A binder for this site had to grip a largely greasy, helical surface bordered by charged side chains. Such a surface offers carbon to pack against, while any polar group buried there must give up its water. The target was a sterol desaturase family protein from Nannocystis, possibly a single domain of it, and the binder was a 66-residue minibinder. All structures and outcomes here were computed predictions, and none was measured.

Target sequence: MPERRPARWRRLLACKQHGLTFAALAVGEAWLCVRASATPFVVFAGTWLLGLATWTLLEYLLHRFAFHLPPAHPLALFGARQHFDHHAAPDRTPITKPLALTIPALLIGWLAARWLTGAELVAPLWAGLVAGYLGYEVMHVAAHVLAPAEHPLASFQRAHLDHHVDIRSNFGITSPLWDVLLGTRRR

Starting binder: MLDMYLMMYLMVVIVLNVDDAGDDDMFKLFLLFLILFIKLFKAYDKYYNSLYDDDDDDDDDDYYYY

Predicted structure:
């Protein structure tokens, strides 16, 4: 047994959680695209891109303001604690968020969107949002498990690894847009 | 942990079967899901904390499990 014991069963659990997260989100994305199949393509594409853009903003806001609350803060809940543990031991803790929480959150948002805006565009909007979330989880896992490489995709990896060095910068994983616009980009 | 995934599964099944519900029923379901989510969140937070506590108690026996 060459590795330290404290992380081994957690690493095994984290690997299963990663795969289950990818599979569930991919199935959900496919279902949403089928639900949106009657939407004219231009409307679908525009609405999907809006959903994706919304994800990049949501990811940034949650990462910066919710996940980096100190664990002792009265509003610090599971997300902040998990993210604190992720920074302390990224190779030994789950990288993806738990589906038992994220799927209900997506369902609640779906119901709210149906209630507030009607049903017609919710499916393509959520298809973009879920694609963003899947992209986030894939890119986040990749940032920690892939060896650094010299190619265009390595820039997002370096930005996220730099975030682990300076936790007040580079909160966006799928896009640097909000870091640039809100002054948290570090090079 | 199993009970949290069963609740999630039930919420998925409900949403898949209410596409034709009226606005009033959709709002009631939204409120129900908010309540269920708060309970899920508290249950998962308690579960997560128990993983941390177990590590402290089992260090001598855990070297081959981690």
């Amino acid at each position: 047994m060459p590795e330290r014991r404290p992380a081994r069963w957690r690493r095994l659990l984290a690997c299963k959680q990663h795969g289950l997260t990818f599979a569930a989100l991919a199935v959900g994305e496919a279902w949403l695209c089928v639900r949106a199949s009657a939407t004219p393509f231009v409307v679908f594409a525009g609405t999907w891109l809006l959903g994706l853009a919304t994800w990049t903003l949501l990811e940034y806001l949650l990462h910066r303001f919710a996940f980096h609350l100190p664990p002792a803060h009265p509003l610090a809940l599971f997300g902040a604690r998990q993210h604190f543990d992720h920074h302390a031991a990224p190779d030994r803790t789950p990288i993806t968020k738990p589906l038992a929480l994220t799927i209900p959150a997506l369902l609640i948002g779906w119901l709210a969107a149906r209630w507030l805006t009607g049903a017609e565009l919710v499916a393509p909007l959520w298809a973009g949002l879920v694609a963003g979330y899947l992209g986030y989880e894939v890119m986040h896992v990749a940032a920690h498990v892939l060896a650094p490489a010299e190619h265009p995709l390595a820039s997002f990896q370096r930005a996220h690894l730099d975030h682990h060095v300076d936790i007040r910068s580079n909160f966006g994983i799928t896009s640097p847009l909000w870091d640039v616009l809100l002054g948290t980009r570090r090079r | 942990m199993l009970d949290m995934y069963l609740m999630m599964y039930l919420m998925v099944v409900i949403v898949l079967n209410v596409d034709d519900a009226g606005d009033d029923d959709m709002f009631k379901l939204f409120l129900l899901f908010l309540i269920l989510f708060i309970k899920l969140f508290k249950a998962y937070d308690k579960y997560y904390n128990s993983l941390y506590d177990d590590d402290d108690d089992d260090d001598d026996d855990d070297y081959y499990y981690y």

The binder laid two helices across the target, with the second running from target W115 toward F78 and D85. Every edit below refers to the binder. Each variant was built on the current lead, initially the starting design, and compared with it.

D23->R + Y66->Q appeared to favor binding in the prediction, and this variant became the current lead. Binder D23, early in helix 2, had only grazed target W115. Arginine packed against that ring and hydrogen-bonded to the backbone of target W115 and L116, while binder M26 also gained contact with W115. Position 66, in the tail, made no lasting contact either way. Arginine's long reach to the backbone at a helix end was therefore the likelier explanation.

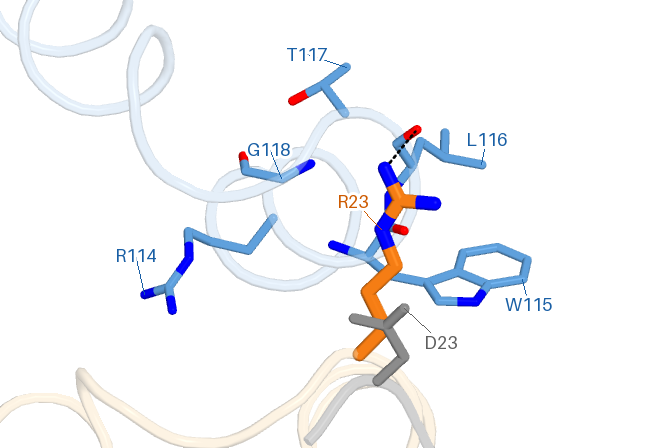
D23->R near target R114, W115 and L116, with the old side chain gray, the new one orange and target residues blue. In every panel, a dashed line is a polar contact in that particular model; the text goes by what most predictions agree on, which may be fewer bonds.

For D19->T + L51->V, predicted binding was about unchanged, and the current lead stayed. Binder D19, between the helices, had formed salt bridges with target R35 and R114. Threonine gave up the charge but hydrogen-bonded to R35 and kept the backbone bond to R114. Late in helix 2, binder V51 picked up target W9 and R10, and binder Y52 added contacts too. Gains may have offset losses.

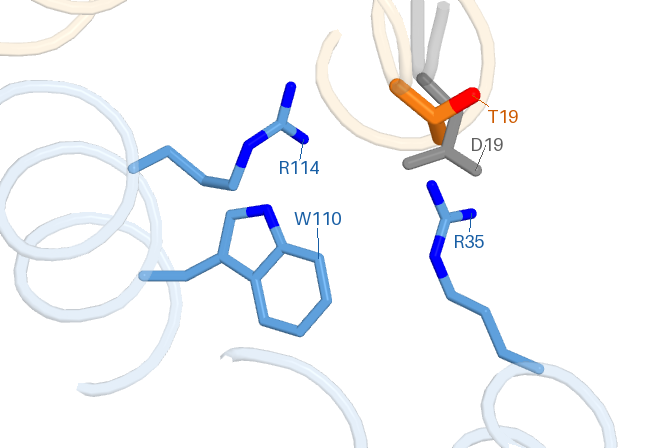
D19->T beside target R35, W110 and R114.

M8->L + F41->Q was expected to fall behind the current lead and was dropped. In helix 1, binder M8 had spanned target L99, A100, I103 and P104, whereas leucine reached only the last two. Binder Y5 also lost target A100. In helix 2, glutamine still met target L77, F78 and L101, but put a polar amide among oily groups. Either edit could have been costly.

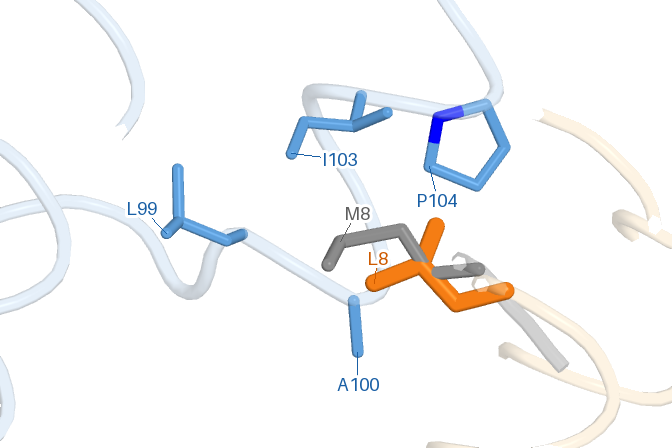
M8->L with target L99, A100, I103 and P104.

Introducing M4->F + Y48->F greatly impaired predicted binding, and the pair was discarded. Binder M4 had just brushed target A100. Binder Y48 had rested on target R81, Q82 and D85 and hydrogen-bonded to D85, a bond that phenylalanine's side chain cannot make. That loss was a plausible cause, as was added bulk at position 4, but no reliable structure emerged to distinguish them.

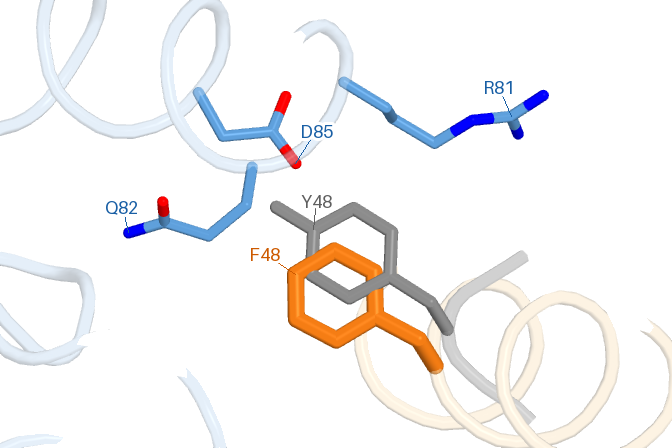
Y48->F next to target R81, Q82 and D85.

In the modelled complex, L40->E + D58->E bound less favorably than the current lead and was set aside. Binder L40 had packed against target P104. Glutamate left it and only skimmed A100 and L101, and binder L34 lost target I108. Since tail position 58 stayed clear of the target, the likely problem was a carboxylate facing nonpolar residues.

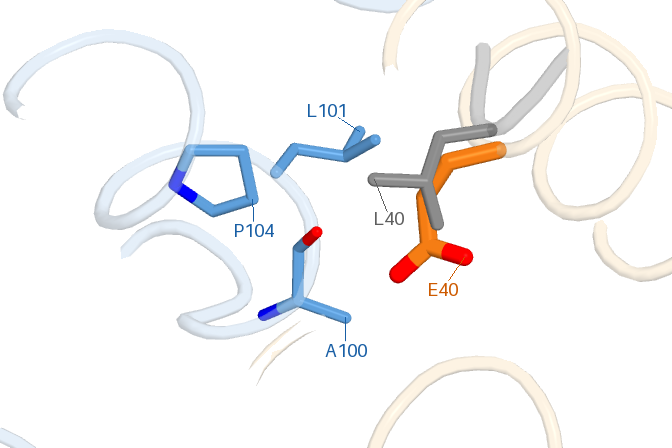
L40->E near target A100, L101 and P104.

R23->L + M26->A seemed unfavorable to predicted binding and was not kept. Leucine could not reproduce arginine's hydrogen bonds to the target W115 and L116 backbone. Binder M26 had covered target R114 and W115, but alanine only grazed L111. Both edits withdrew from W115, which new contacts from binder V12 and D19 apparently could not make up for.

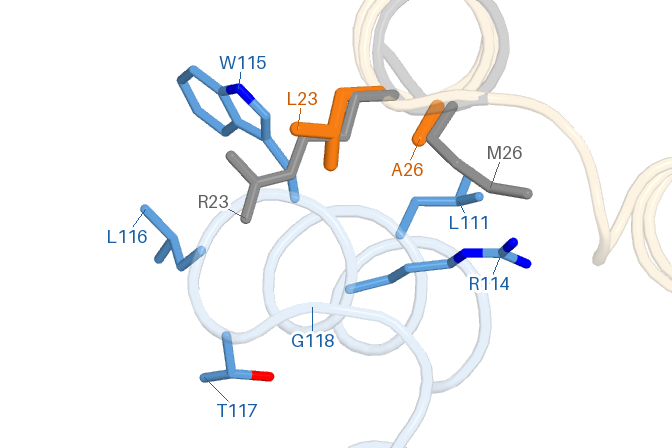
R23->L + M26->A around target L111, R114, W115 and L116.

For F41->L + D45->E, predicted binding improved, making this the current lead. Leucine retained target L101 but gave up phenylalanine's contacts with L77 and F78. Binder position 45 traded a glancing touch on target F78 for one on R81. Glutamate near arginine may have helped electrostatically, but no salt bridge was seen, and the contacts did not explain the gain.

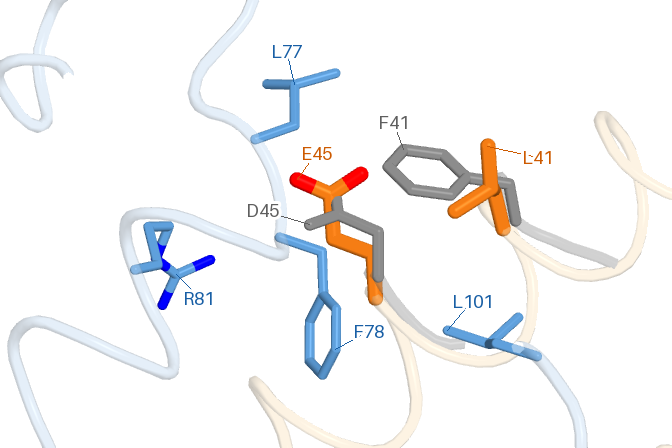
F41->L + D45->E with target L77, F78, R81 and L101.

V15->I + Y44->S was predicted to land far behind the current lead and went no further. Binder V15 had touched target L107 from helix 1, while binder Y44 had bridged target F78, P98 and L101 from helix 2. Removing a ring was a more drastic change than adding one methyl group, but without a trustworthy structure the cause remained uncertain.

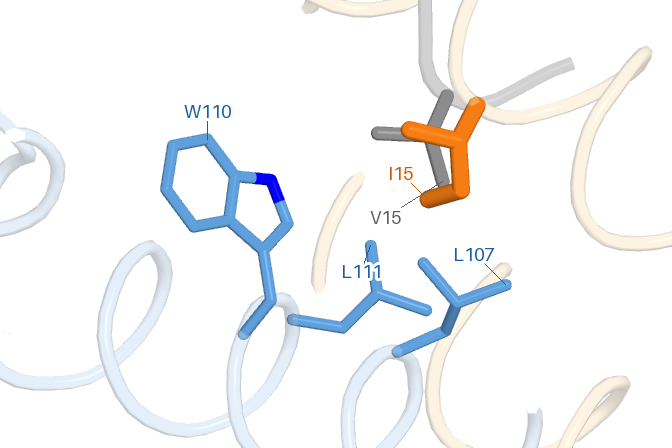
V15->I near target L107, W110 and L111.

Introducing Y52->F + D62->N had little effect on predicted binding, so the current lead stood. Binder Y52, at the end of helix 2, had hydrogen-bonded to target D85, which phenylalanine merely brushed. Binder E45 gained contact with target F78, and tail position 62 stayed unengaged. This hydrogen bond to D85 thus appeared dispensable.

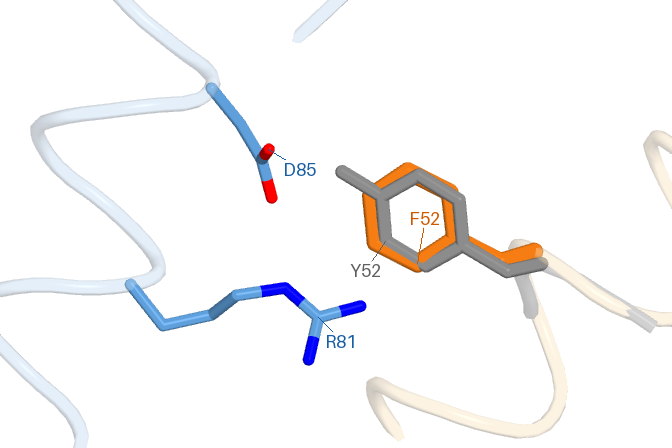
Y52->F beside target R81 and D85.

In the model, Y44->S + D56->L bound far less favorably than the current lead and was rejected. Serine kept target L101 but lost F78 and P98. Nearby, binder L41 lost target L101, and binder Y48 lost its hydrogen bond to target D85. Position 56 made no lasting contact. Two large setbacks sharing Y44->S suggested that the ring supported this whole end of the interface.

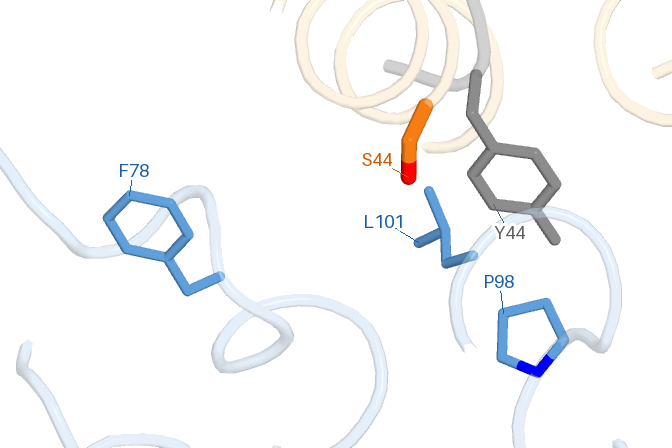
Y44->S with target F78, P98 and L101.

L16->F + L34->K looked strongly unfavorable in the prediction and was abandoned. Phenylalanine still packed on target W31, as binder L16 had, but lysine nearly let go of target I108. Binder Y5, M8 and Y44 each lost a contact, though others formed. A charge in the oily middle of helix 2 was a plausible cause, as was crowding from the larger ring.

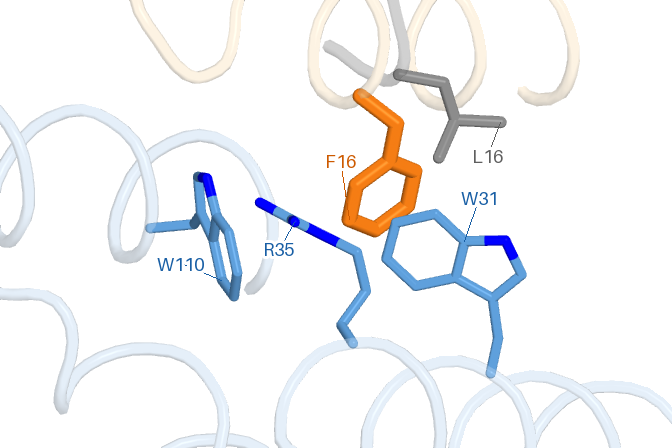
L16->F near target W31, R35 and W110.

For F33->I + D62->N, predicted binding weakened sharply, and the current lead remained. Binder F33 had covered target L107, I108 and L111, while isoleucine only skimmed the last two. The binder shifted, losing contacts with target A100, P104 and W115 and making others. D62->N had already appeared in a neutral variant, pointing to F33->I. Hydrophobicity without the ring's reach was apparently insufficient.

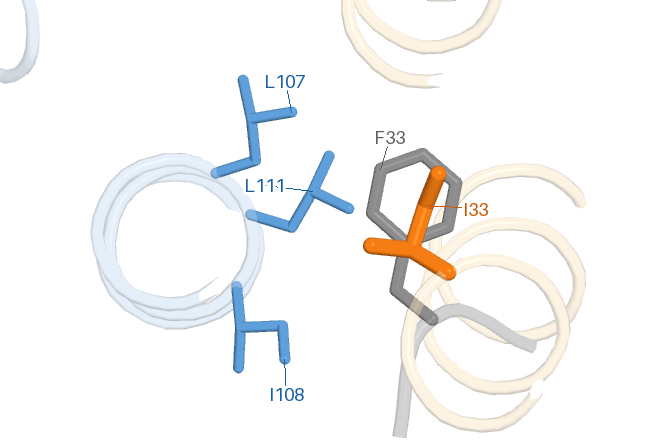
F33->I against target L107, I108 and L111.

N17->A + F37->Y was expected to come out ahead, and it became the current lead. Tyrosine preserved phenylalanine's packing on target L101, P104, A105 and I108, and added a hydrogen bond to the L101 backbone. A polar group can suit an oily patch when it finds a partner, which probably happened here. Position 17, in helix 1, had no lasting contact, though alanine might have stabilized that helix.

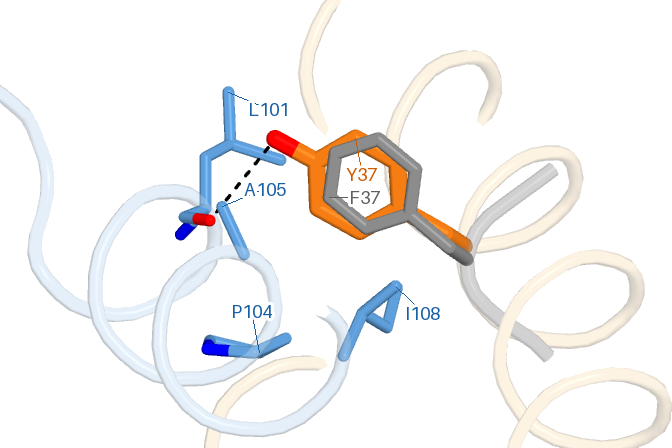
F37->Y among target L101, P104, A105 and I108.

Introducing Y44->Q + E45->K impaired predicted binding, and the edits were dropped. Glutamine held only target F78, losing P98 and L101. Lysine hydrogen-bonded to the backbone of target H73 and A76, but the binder moved, and its F33, L40 and L41 lost contacts with target L107, P104 and L101, respectively. The new bonds apparently did not repay the lost packing.

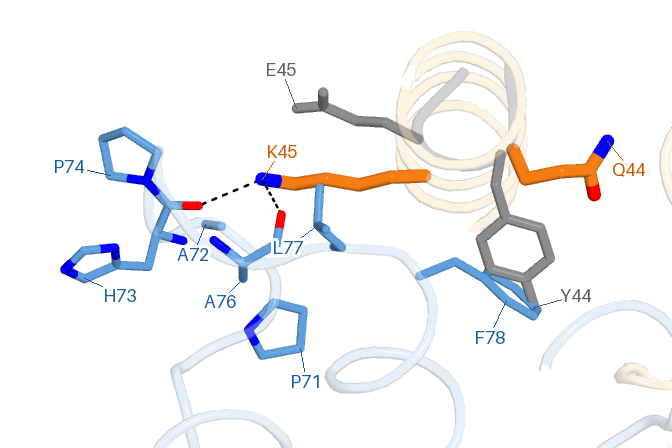
Y44->Q + E45->K near target H73, A76, L77 and F78, with the old binder laid onto the new pose.

In the computed complex, V13->A + L16->V bound about as favorably as the current lead, which was retained. Binder position 13 had no persistent target contact, and valine at 16 still reached target W31. That contact seemed to tolerate a smaller aliphatic side chain.

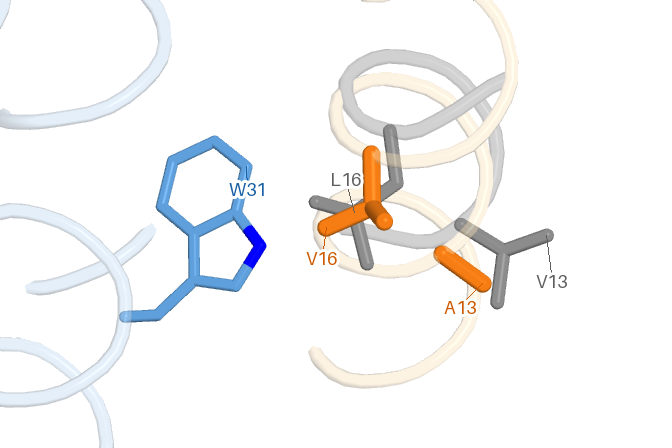
V13->A + L16->V with target W31.

V12->M + Y37->V appeared highly unfavorable to predicted binding and was discarded. Binder V12 had lightly touched target I103 and L107. Valine at 37 lacked both the ring that had spanned target L101 to I108 and the hydroxyl that had bonded to the backbone. That was the likelier cause, but no dependable structure was obtained, and methionine could have contributed.

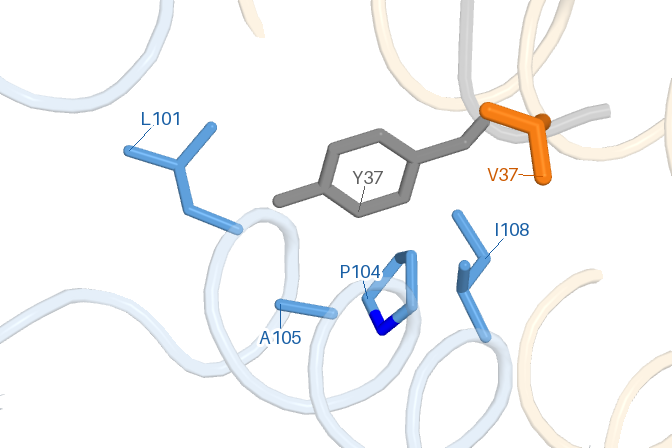
Y37->V near target L101, P104, A105 and I108.

For Y9->M + A21->V, predicted binding weakened, leaving the current lead in place. Binder position 9, in helix 1, had no lasting contact either way, and loop position 21 lost only a faint touch on target R114. These contacts did not account for the result.

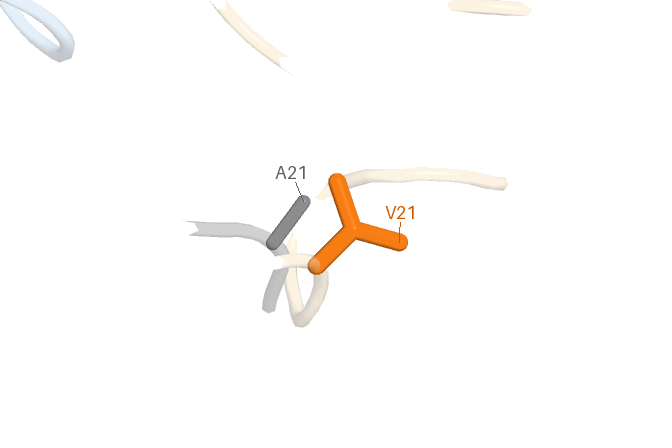
A21->V, with no target residue close enough to be drawn.

The best design overall carried D23->R + Y66->Q + F41->L + D45->E + N17->A + F37->Y. Its interface was modelled with confidence, and its predicted binding was far better than that of the starting design.

Final binder: MLDMYLMMYLMVVIVLAVDDAGRDDMFKLFLLFLILYIKLLKAYEKYYNSLYDDDDDDDDDDYYYQ

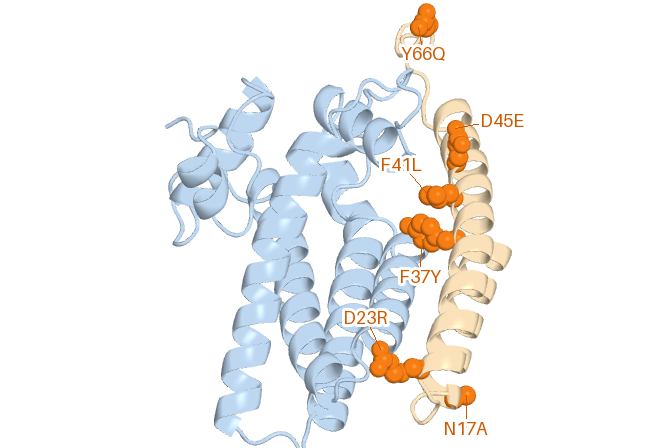
The final complex, with the target pale blue, the binder pale orange and side chains that differ from the start shown as orange spheres.

Although edits came in pairs, leaving individual roles as inferences, the predictions favored an aromatic spine along binder helix 2. It comprised F33 over target L107, I108 and L111, Y37 packing there alongside it and bonding to the target L101 backbone, and Y44 across target F78, P98 and L101. Nonpolar side chains were favored around it at binder positions 8, 26, 34, 40 and 41. At the ends, the preferred designs had hydrogen-bond donors: binder R23 to the backbone of target W115 and L116, and binder Y48 to target D85. Binder positions 16, 19 and 52 tolerated some change. The predictions argued against replacing the spine's rings with smaller side chains, placing unpartnered charges or amides against the oily surface, and giving up broad packing for a new hydrogen bond.